# A minibinder against a HigA family antitoxin

The target was the HigA family addiction module antitoxin from *Dolichospermum circinale*, or possibly one domain of it.

Target sequence: MNYHDFAEVLEISHQTIQEIINGEKSITVDIAIRLGKALGNGLRLWLNLQQKVDVWDALQSHQQEYNKVMTLVYKKYEFYHSLSTSINSNN

Starting binder sequence: MEEEKTEEEQIIQRIAREALRKAREQGLDAAIEEAMDEAPPKLRKLALRVFFQVIVEAAIDRLRRRR

Predicted complex (target, then binder):
Amino acid sequence: MNYHDFAEVLEISHQTIQEIINGEKSITVDIAIRLGKALGNGLRLWLNLQQKVDVWDALQSHQQEYNKVMTLVYKKYEFYHSLSTSINSNN
Amino acid sequence: MEEEKTEEEQIIQRIAREALRKAREQGLDAAIEEAMDEAPPKLRKLALRVFFQVIVEAAIDRLRRRR
């Protein structure tokens, strides 16, 4: 399939489309806006999909680094109480 | 077109094609987001590439029919 016509609609290079298909380029905000305009569904689908990819990739590449980040609470006592009430099951 | 699809690519292609069929009833966004959640997390990059390709190909077909 030749993507040349679609690249014209988006007003980007055919190379950029090939790079996305080949996994060499992420869907940027700029590309997501162009896609959302062309497809008529807005930009959120593409940003949401790309975010899921980026989160998974970051967790695979940097999990040990993220594990070093301390979880902060506002005040130990007040924050702890807030979490307790929010996880309470309904009855 | 190359015939070197992995088993993982074949699974994602099937998920994507079915999502496009469902999109007629659910809307494109909901169907594709559901398809992304169906894909194993380790395959999310592949899934994005396949979903992009499948959606773009469907849009190209629609463009050709209008011309």

All structures and binding outcomes described here were computed, and none was measured.

## Helices 2 and 3 of the binder

Upon p.Arg49Gln, the complex was predicted to form more readily. In binder helix 3, Arg49 had hydrogen-bonded to the backbone of target Ile21 and lain against Asn22 and Gly23. Glutamine kept the bond and packed on Ile21 and Gly23. Binder Lys45 gained a hydrogen bond to the Gly23 backbone, and binder Ala59 reached target Phe6. The shorter, neutral side chain may have left room for Lys45. This variant became the working design.

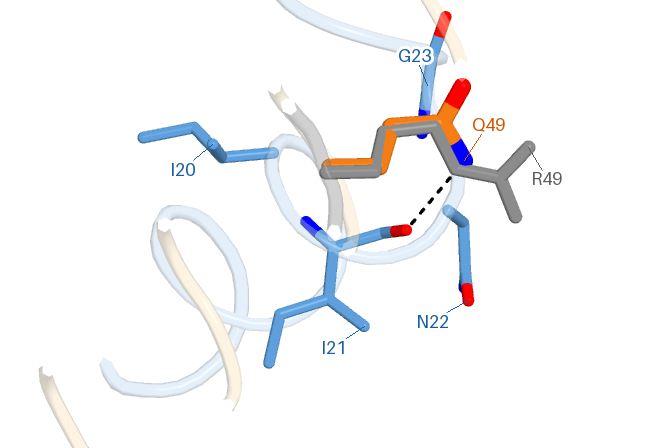
The p.Arg49Gln swap beside target Ile20 to Gly23, with the old side chain gray, the new one orange and target residues blue. Each close-up shows one of several predicted models, with close polar atoms joined by dashes; the text goes by what most predictions agree on, which may be fewer bonds.

Predicted binding, given p.Glu33His, p.Asp37Ser, p.Pro41Ser and p.Glu57Pro, dropped sharply, and the variant was discarded. The original residues had respectively supplied a hydrogen bond to target Asn48, a salt bridge to Lys52, packing on Trp56 and a hydrogen bond to Tyr3. The variant could not be placed reliably. Lost polar pairings and a proline within helix 3 were both plausible causes.

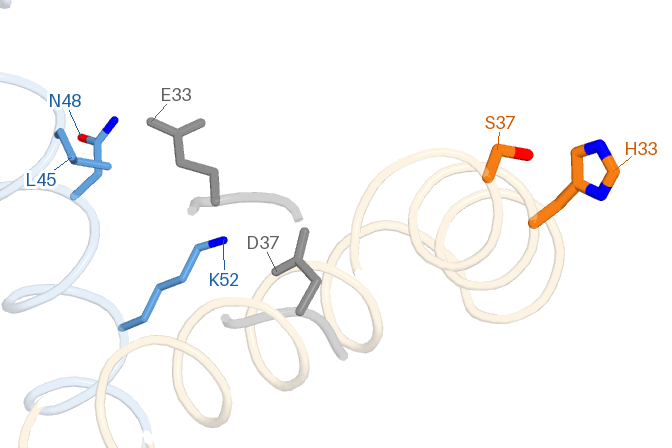
The p.Glu33His and p.Asp37Ser swaps, laid onto the earlier pose near target Leu45, Asn48 and Lys52.

The next trial modelled p.Val56Ile, which appeared to leave binding unaffected. Both side chains packed on target Tyr3 and Phe6, so this aromatic patch seemed to accept an extra methylene without rewarding it. Val56 was retained.

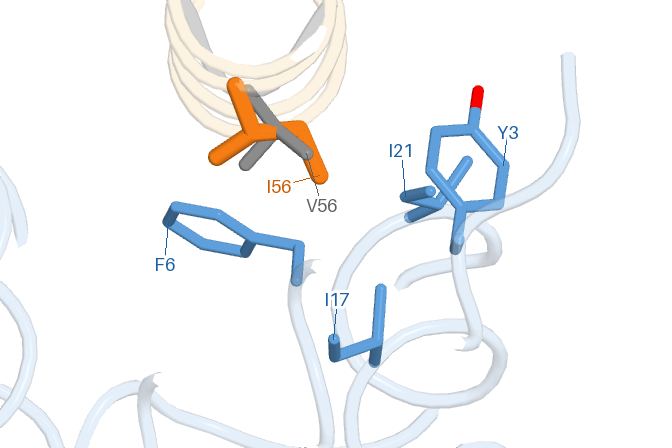
The p.Val56Ile swap near target Tyr3, Phe6, Ile17 and Ile21.

With p.Met36Thr, p.Asp37Tyr, p.Leu48Ser and p.Gln53Asn, the complex was predicted to form far less readily. Binder Leu48 had nestled among target Ile27, Trp46, Leu49, Gln50 and Val53. Binder Met36 had covered target Leu49, Asp37 had paired with Lys52, and Gln53 had bonded to Tyr3. No dependable pose emerged. A small, polar serine would fill the leucine's hydrophobic site poorly, although this trial could not single it out. None of the swaps was kept.

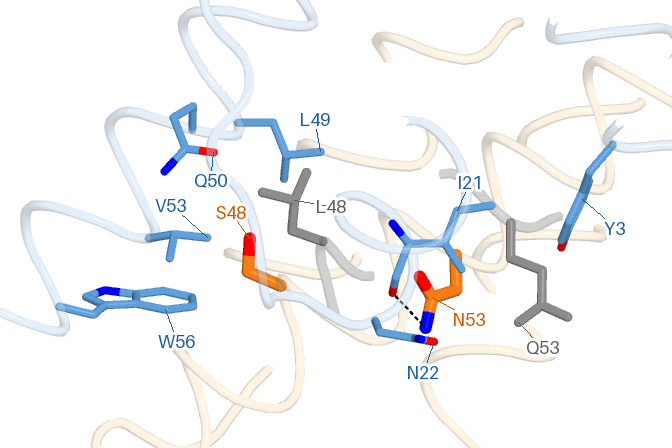
The p.Leu48Ser and p.Gln53Asn swaps, with target Tyr3, Ile21, Leu49, Gln50 and Val53.

## The edges of the interface

Computed binding fell with p.Glu33Tyr, p.Lys42Trp, p.Gln49Val and p.Glu57Met, so the working design stood. Binder Tyr33 preserved the hydrogen bond to target Asn48, and Trp42 still rested on target Trp56. However, Val49 could not bond to the target's Ile21 backbone, and binder positions 53 and 57 both lost their bonds to Tyr3. The added hydrophobic surface apparently failed to compensate.

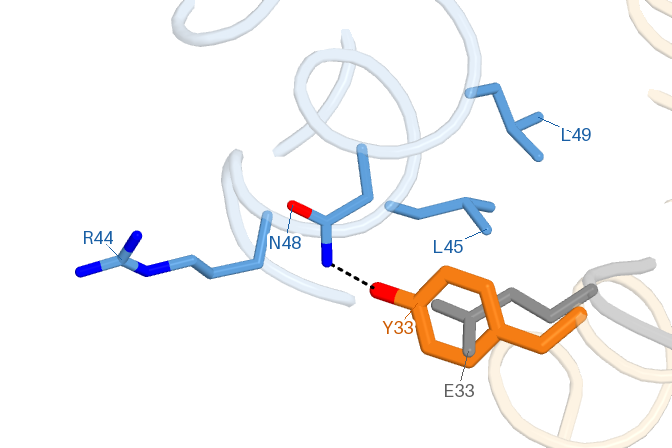
The p.Glu33Tyr swap near target Arg44, Leu45, Asn48 and Leu49.

Modelled next was p.Lys42His, which seemed to leave binding as it was and was not adopted. Histidine lay against target Trp56 as lysine had, suggesting that this contact did not require a full positive charge.

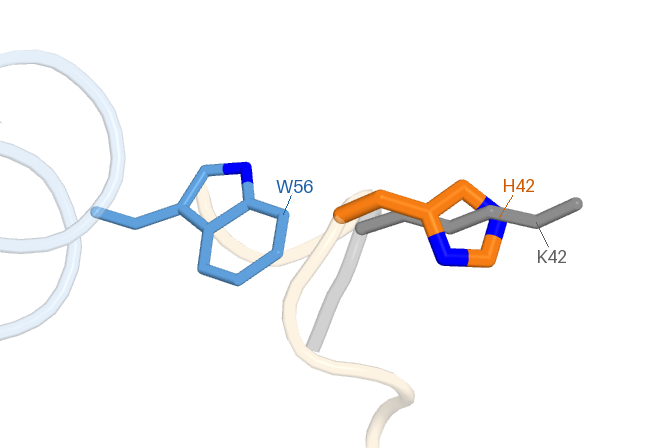
The p.Lys42His swap beside target Trp56.

Upon p.Arg64Asn, the complex was expected to form about as readily. Near the end of helix 3, arginine had only grazed target Asn2, and asparagine brushed Asn2 and Asp5. Binder Ile60 gained packing on Asn2, to no evident benefit, and the swap was set aside.

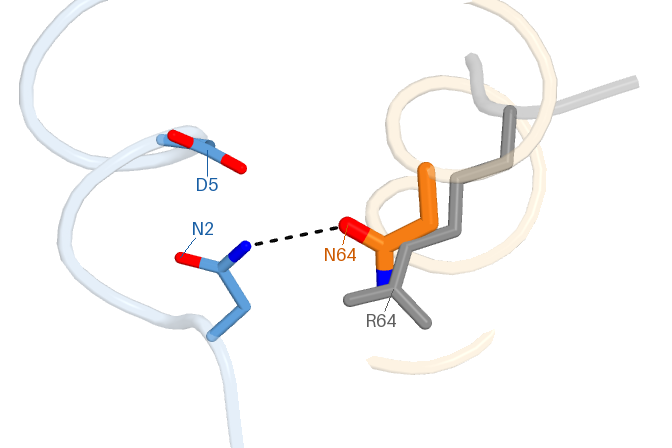
The p.Arg64Asn swap near target Asn2 and Asp5.

Predicted binding, given p.Met36Lys, p.Pro41Val, p.Lys45Gln and p.Ala59Pro, fell steeply. The replaced residues had respectively contacted target Leu49, Trp56, Gly23 and Phe6, and the variant had no trustworthy pose. A charge against Leu49 or a helix-breaking proline could each have contributed. The working design was unchanged.

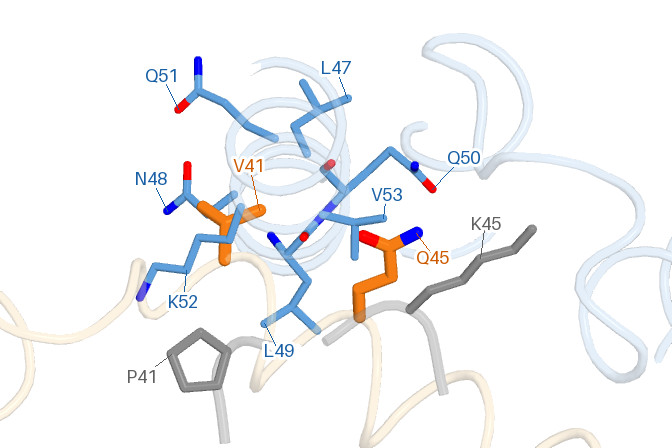
The p.Lys45Gln and p.Pro41Val swaps, laid onto the earlier pose beside target Leu47 to Val53.

## The middle of helix 3

When p.Gln49Asp was modelled, it appeared to impair binding. Aspartate only skimmed target Ile20 to Gly23 and lost glutamine's bond to the Ile21 backbone. The bonds from binder Lys45 to Gly23 and Gln53 to Tyr3 also disappeared. Being shorter and unable to donate a hydrogen bond, aspartate probably suited these backbone carbonyls poorly. It was not kept.

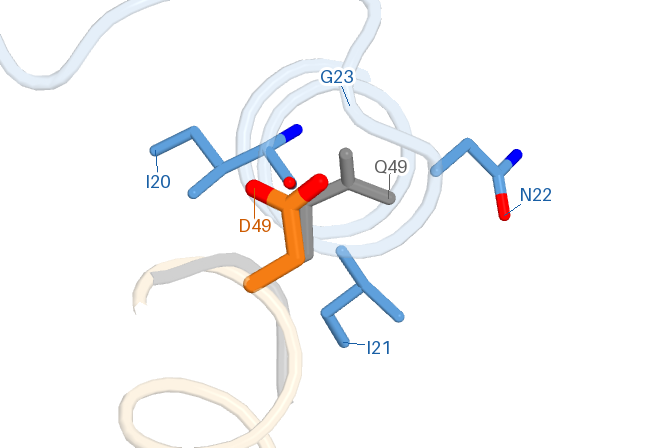
The p.Gln49Asp swap beside target Ile20, Ile21, Asn22 and Gly23.

Upon p.Gln49Trp, the complex was predicted to form much less readily. The indole packed on target Ile20 and Gly23 but did not bond to Ile21. Binder Lys45 lost its hold on Gly23, and binder Arg44 left target Val53. The site seemed to prefer a slender, flexible donor to a bulky ring, and Gln49 remained.

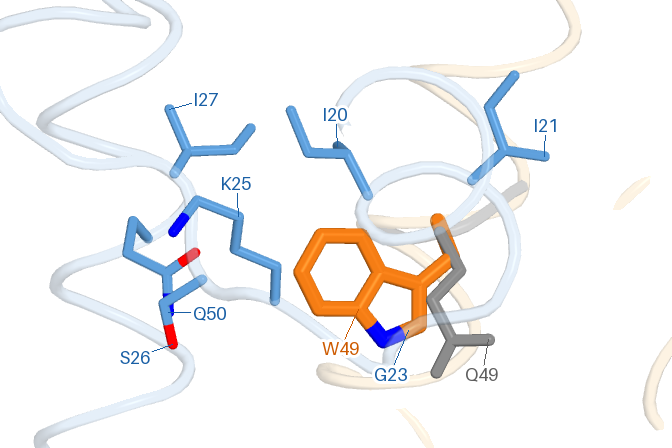
The p.Gln49Trp swap among target Ile20, Ile21, Gly23, Ile27 and Gln50.

Computed binding stayed level with p.Gln53Lys. Lysine kept the packing on target Ile21 but gave up the hydrogen bond to Tyr3, while binder Leu63 reached target Asp5. That bond therefore looked dispensable, though the swap was not carried forward.

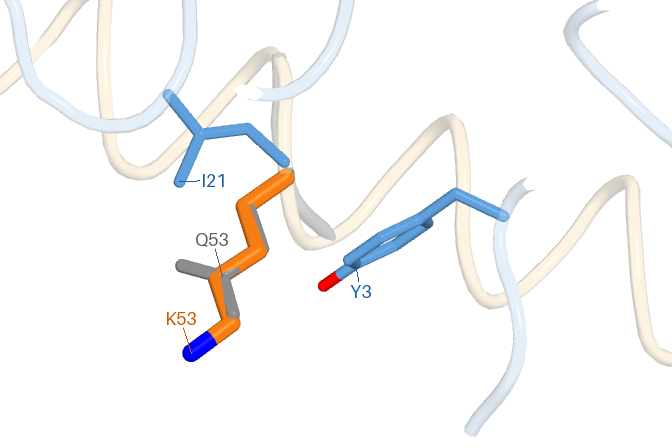
The p.Gln53Lys swap near target Tyr3 and Ile21.

The following trial modelled p.Ile55Arg, which appeared to weaken binding. Arginine still packed on target Leu39 and Trp46, but in helix 2, binder Ile32 lost target Leu45 and Leu49, and Glu33 lost its bond to Asn48. Binder Met36 newly touched target Lys52. A long, charged residue in this hydrophobic spot may have displaced the neighbouring helix, and Ile55 was retained.

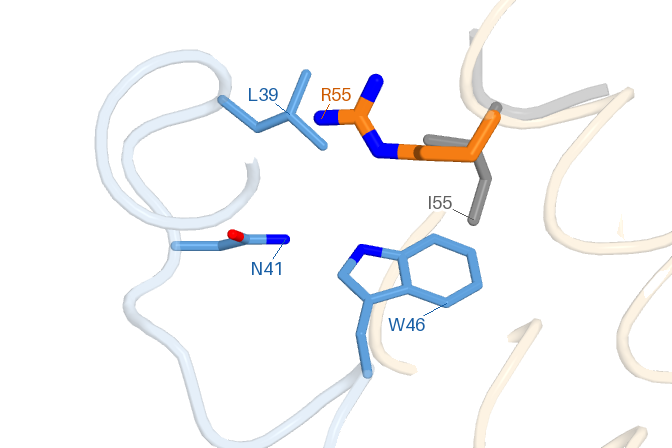
The p.Ile55Arg swap near target Leu39, Asn41 and Trp46.

With p.Phe52Tyr, the complex was expected to form less readily. Both rings occupied the pocket of target Ile17, Ile20, Ile21, Leu35 and Trp46, although the contacts of binder Arg44 with Val53 and Gln53 with Tyr3 were lost. Burying a hydroxyl without a partner was the likely cost, and Phe52 stayed.

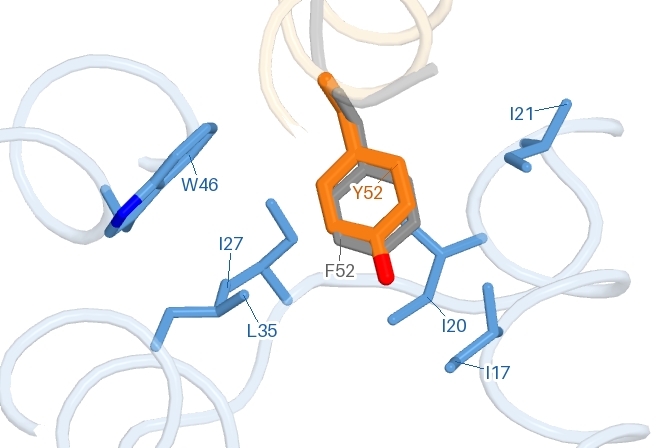
The p.Phe52Tyr swap among target Ile17, Ile20, Ile21, Ile27, Leu35 and Trp46.

## Helix 2 and the ends of helix 3

Predicted binding, given p.Asp29Asn, p.Arg44His, p.Leu63Val and p.Arg64Asn, rose. Binder Asn29 kept aspartate's hydrogen bond to target Asn41 and added one to its backbone, perhaps because an amide can donate as well as accept. His44 packed on target Lys52 and Val53 as arginine had. Val63 and Asn64, replacing residues with only glancing contacts, settled on target Met1, with Asn64 bonding to its backbone.

Binder Leu28 and Met36 also gained packing, whereas Leu48 left target Trp46 and Gln53 left Tyr3 and Ile21. No single swap could be credited, and p.Arg64Asn alone had been neutral. All four entered the working design.

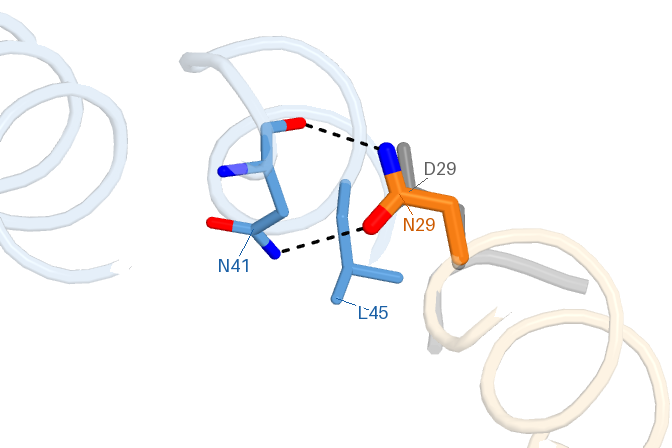
The p.Asp29Asn swap beside target Asn41 and Leu45.

Modelled together, p.Leu28Ile, p.His44Phe, p.Ala59Leu and p.Val63Pro appeared to impair binding severely and were dropped. Binder Ile28 and Phe44 kept their predecessors' partners, and Leu59 packed on target Leu39, which alanine had scarcely reached. However, binder Pro63 and Asn64 lost target Met1, and Ile60 lost Tyr3. Proline may have distorted the end of helix 3, though its effect was not isolated.

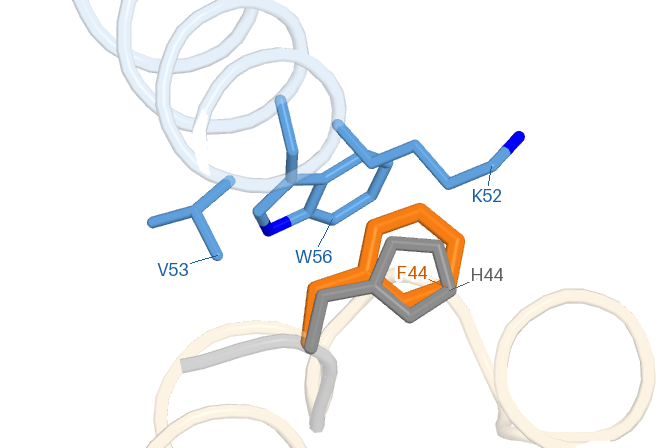
The p.His44Phe swap near target Lys52, Val53 and Trp56.

Upon p.Asn64Leu, the complex was predicted to form less readily. Leucine still packed on target Met1 but could not hydrogen-bond to its backbone. This suggested that the polar contact was useful once the helix end lay against Met1, and Asn64 was kept.

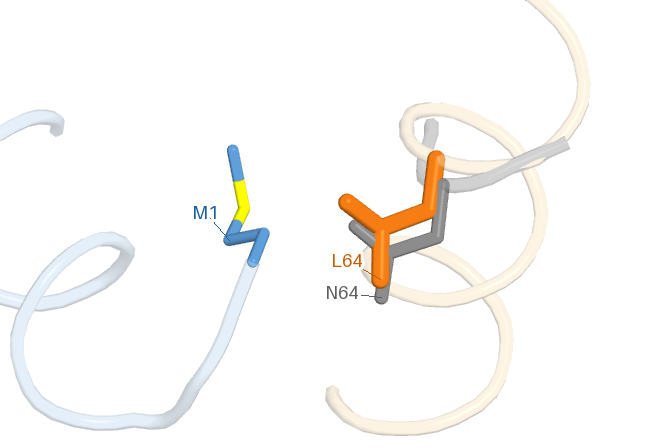
The p.Asn64Leu swap beside target Met1.

Computed binding declined with p.Ile32Leu, p.Glu33Lys, p.Asp37Glu and p.Glu57Asp. Binder Leu32 held target Leu45 but lost Leu49, Lys33 did not bond to Asn48, and Glu37 failed to maintain the salt bridge to Lys52. Asp57 kept the bond to target Tyr3 without the packing. Binder Gln53 regained target Ile21, but Asn29 no longer packed on Asn41. These mostly conservative swaps seemed collectively to loosen helix 2, and none was retained.

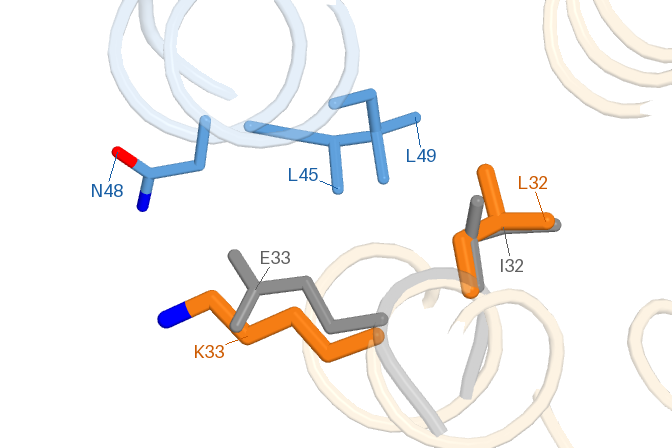
The p.Ile32Leu and p.Glu33Lys swaps near target Leu45, Asn48 and Leu49.

## The interface as a whole

The best design carried p.Asp29Asn, p.Arg44His, p.Arg49Gln, p.Leu63Val and p.Arg64Asn. It was predicted to bind far better than the starting binder, and its interface was modelled with confidence.

Final binder sequence: MEEEKTEEEQIIQRIAREALRKAREQGLNAAIEEAMDEAPPKLHKLALQVFFQVIVEAAIDRVNRRR

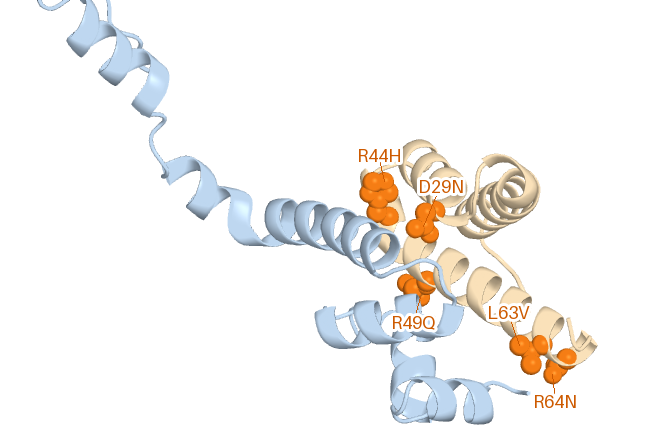
The final complex, with the target pale blue, the binder pale orange and side chains that differ from the start as orange spheres.

The predictions favored a hydrophobic centre on binder helix 3: phenylalanine at 52 in the pocket around target Ile17, Leu35 and Trp46, isoleucine at 55, and valine or isoleucine at 56 against target Tyr3 and Phe6. Binder Leu48, Ile32 and Met36 extended this surface over target Leu49, although they were changed only in combination.

Around that centre, the predictions favored neutral amides bonding to the target backbone: Gln49 to Ile21, Asn64 to Met1 and, less certainly, Asn29 to Asn41. Grouped swaps also supported keeping binder Glu33, Asp37 and Glu57 opposite target Asn48, Lys52 and Tyr3. Binder positions 42 and 53 tolerated the single swaps tried. The changes to avoid were a hydroxyl on the ring at 52, arginine at 55, an acidic or bulky residue at 49, leucine at 64 and, probably, new prolines within helix 3.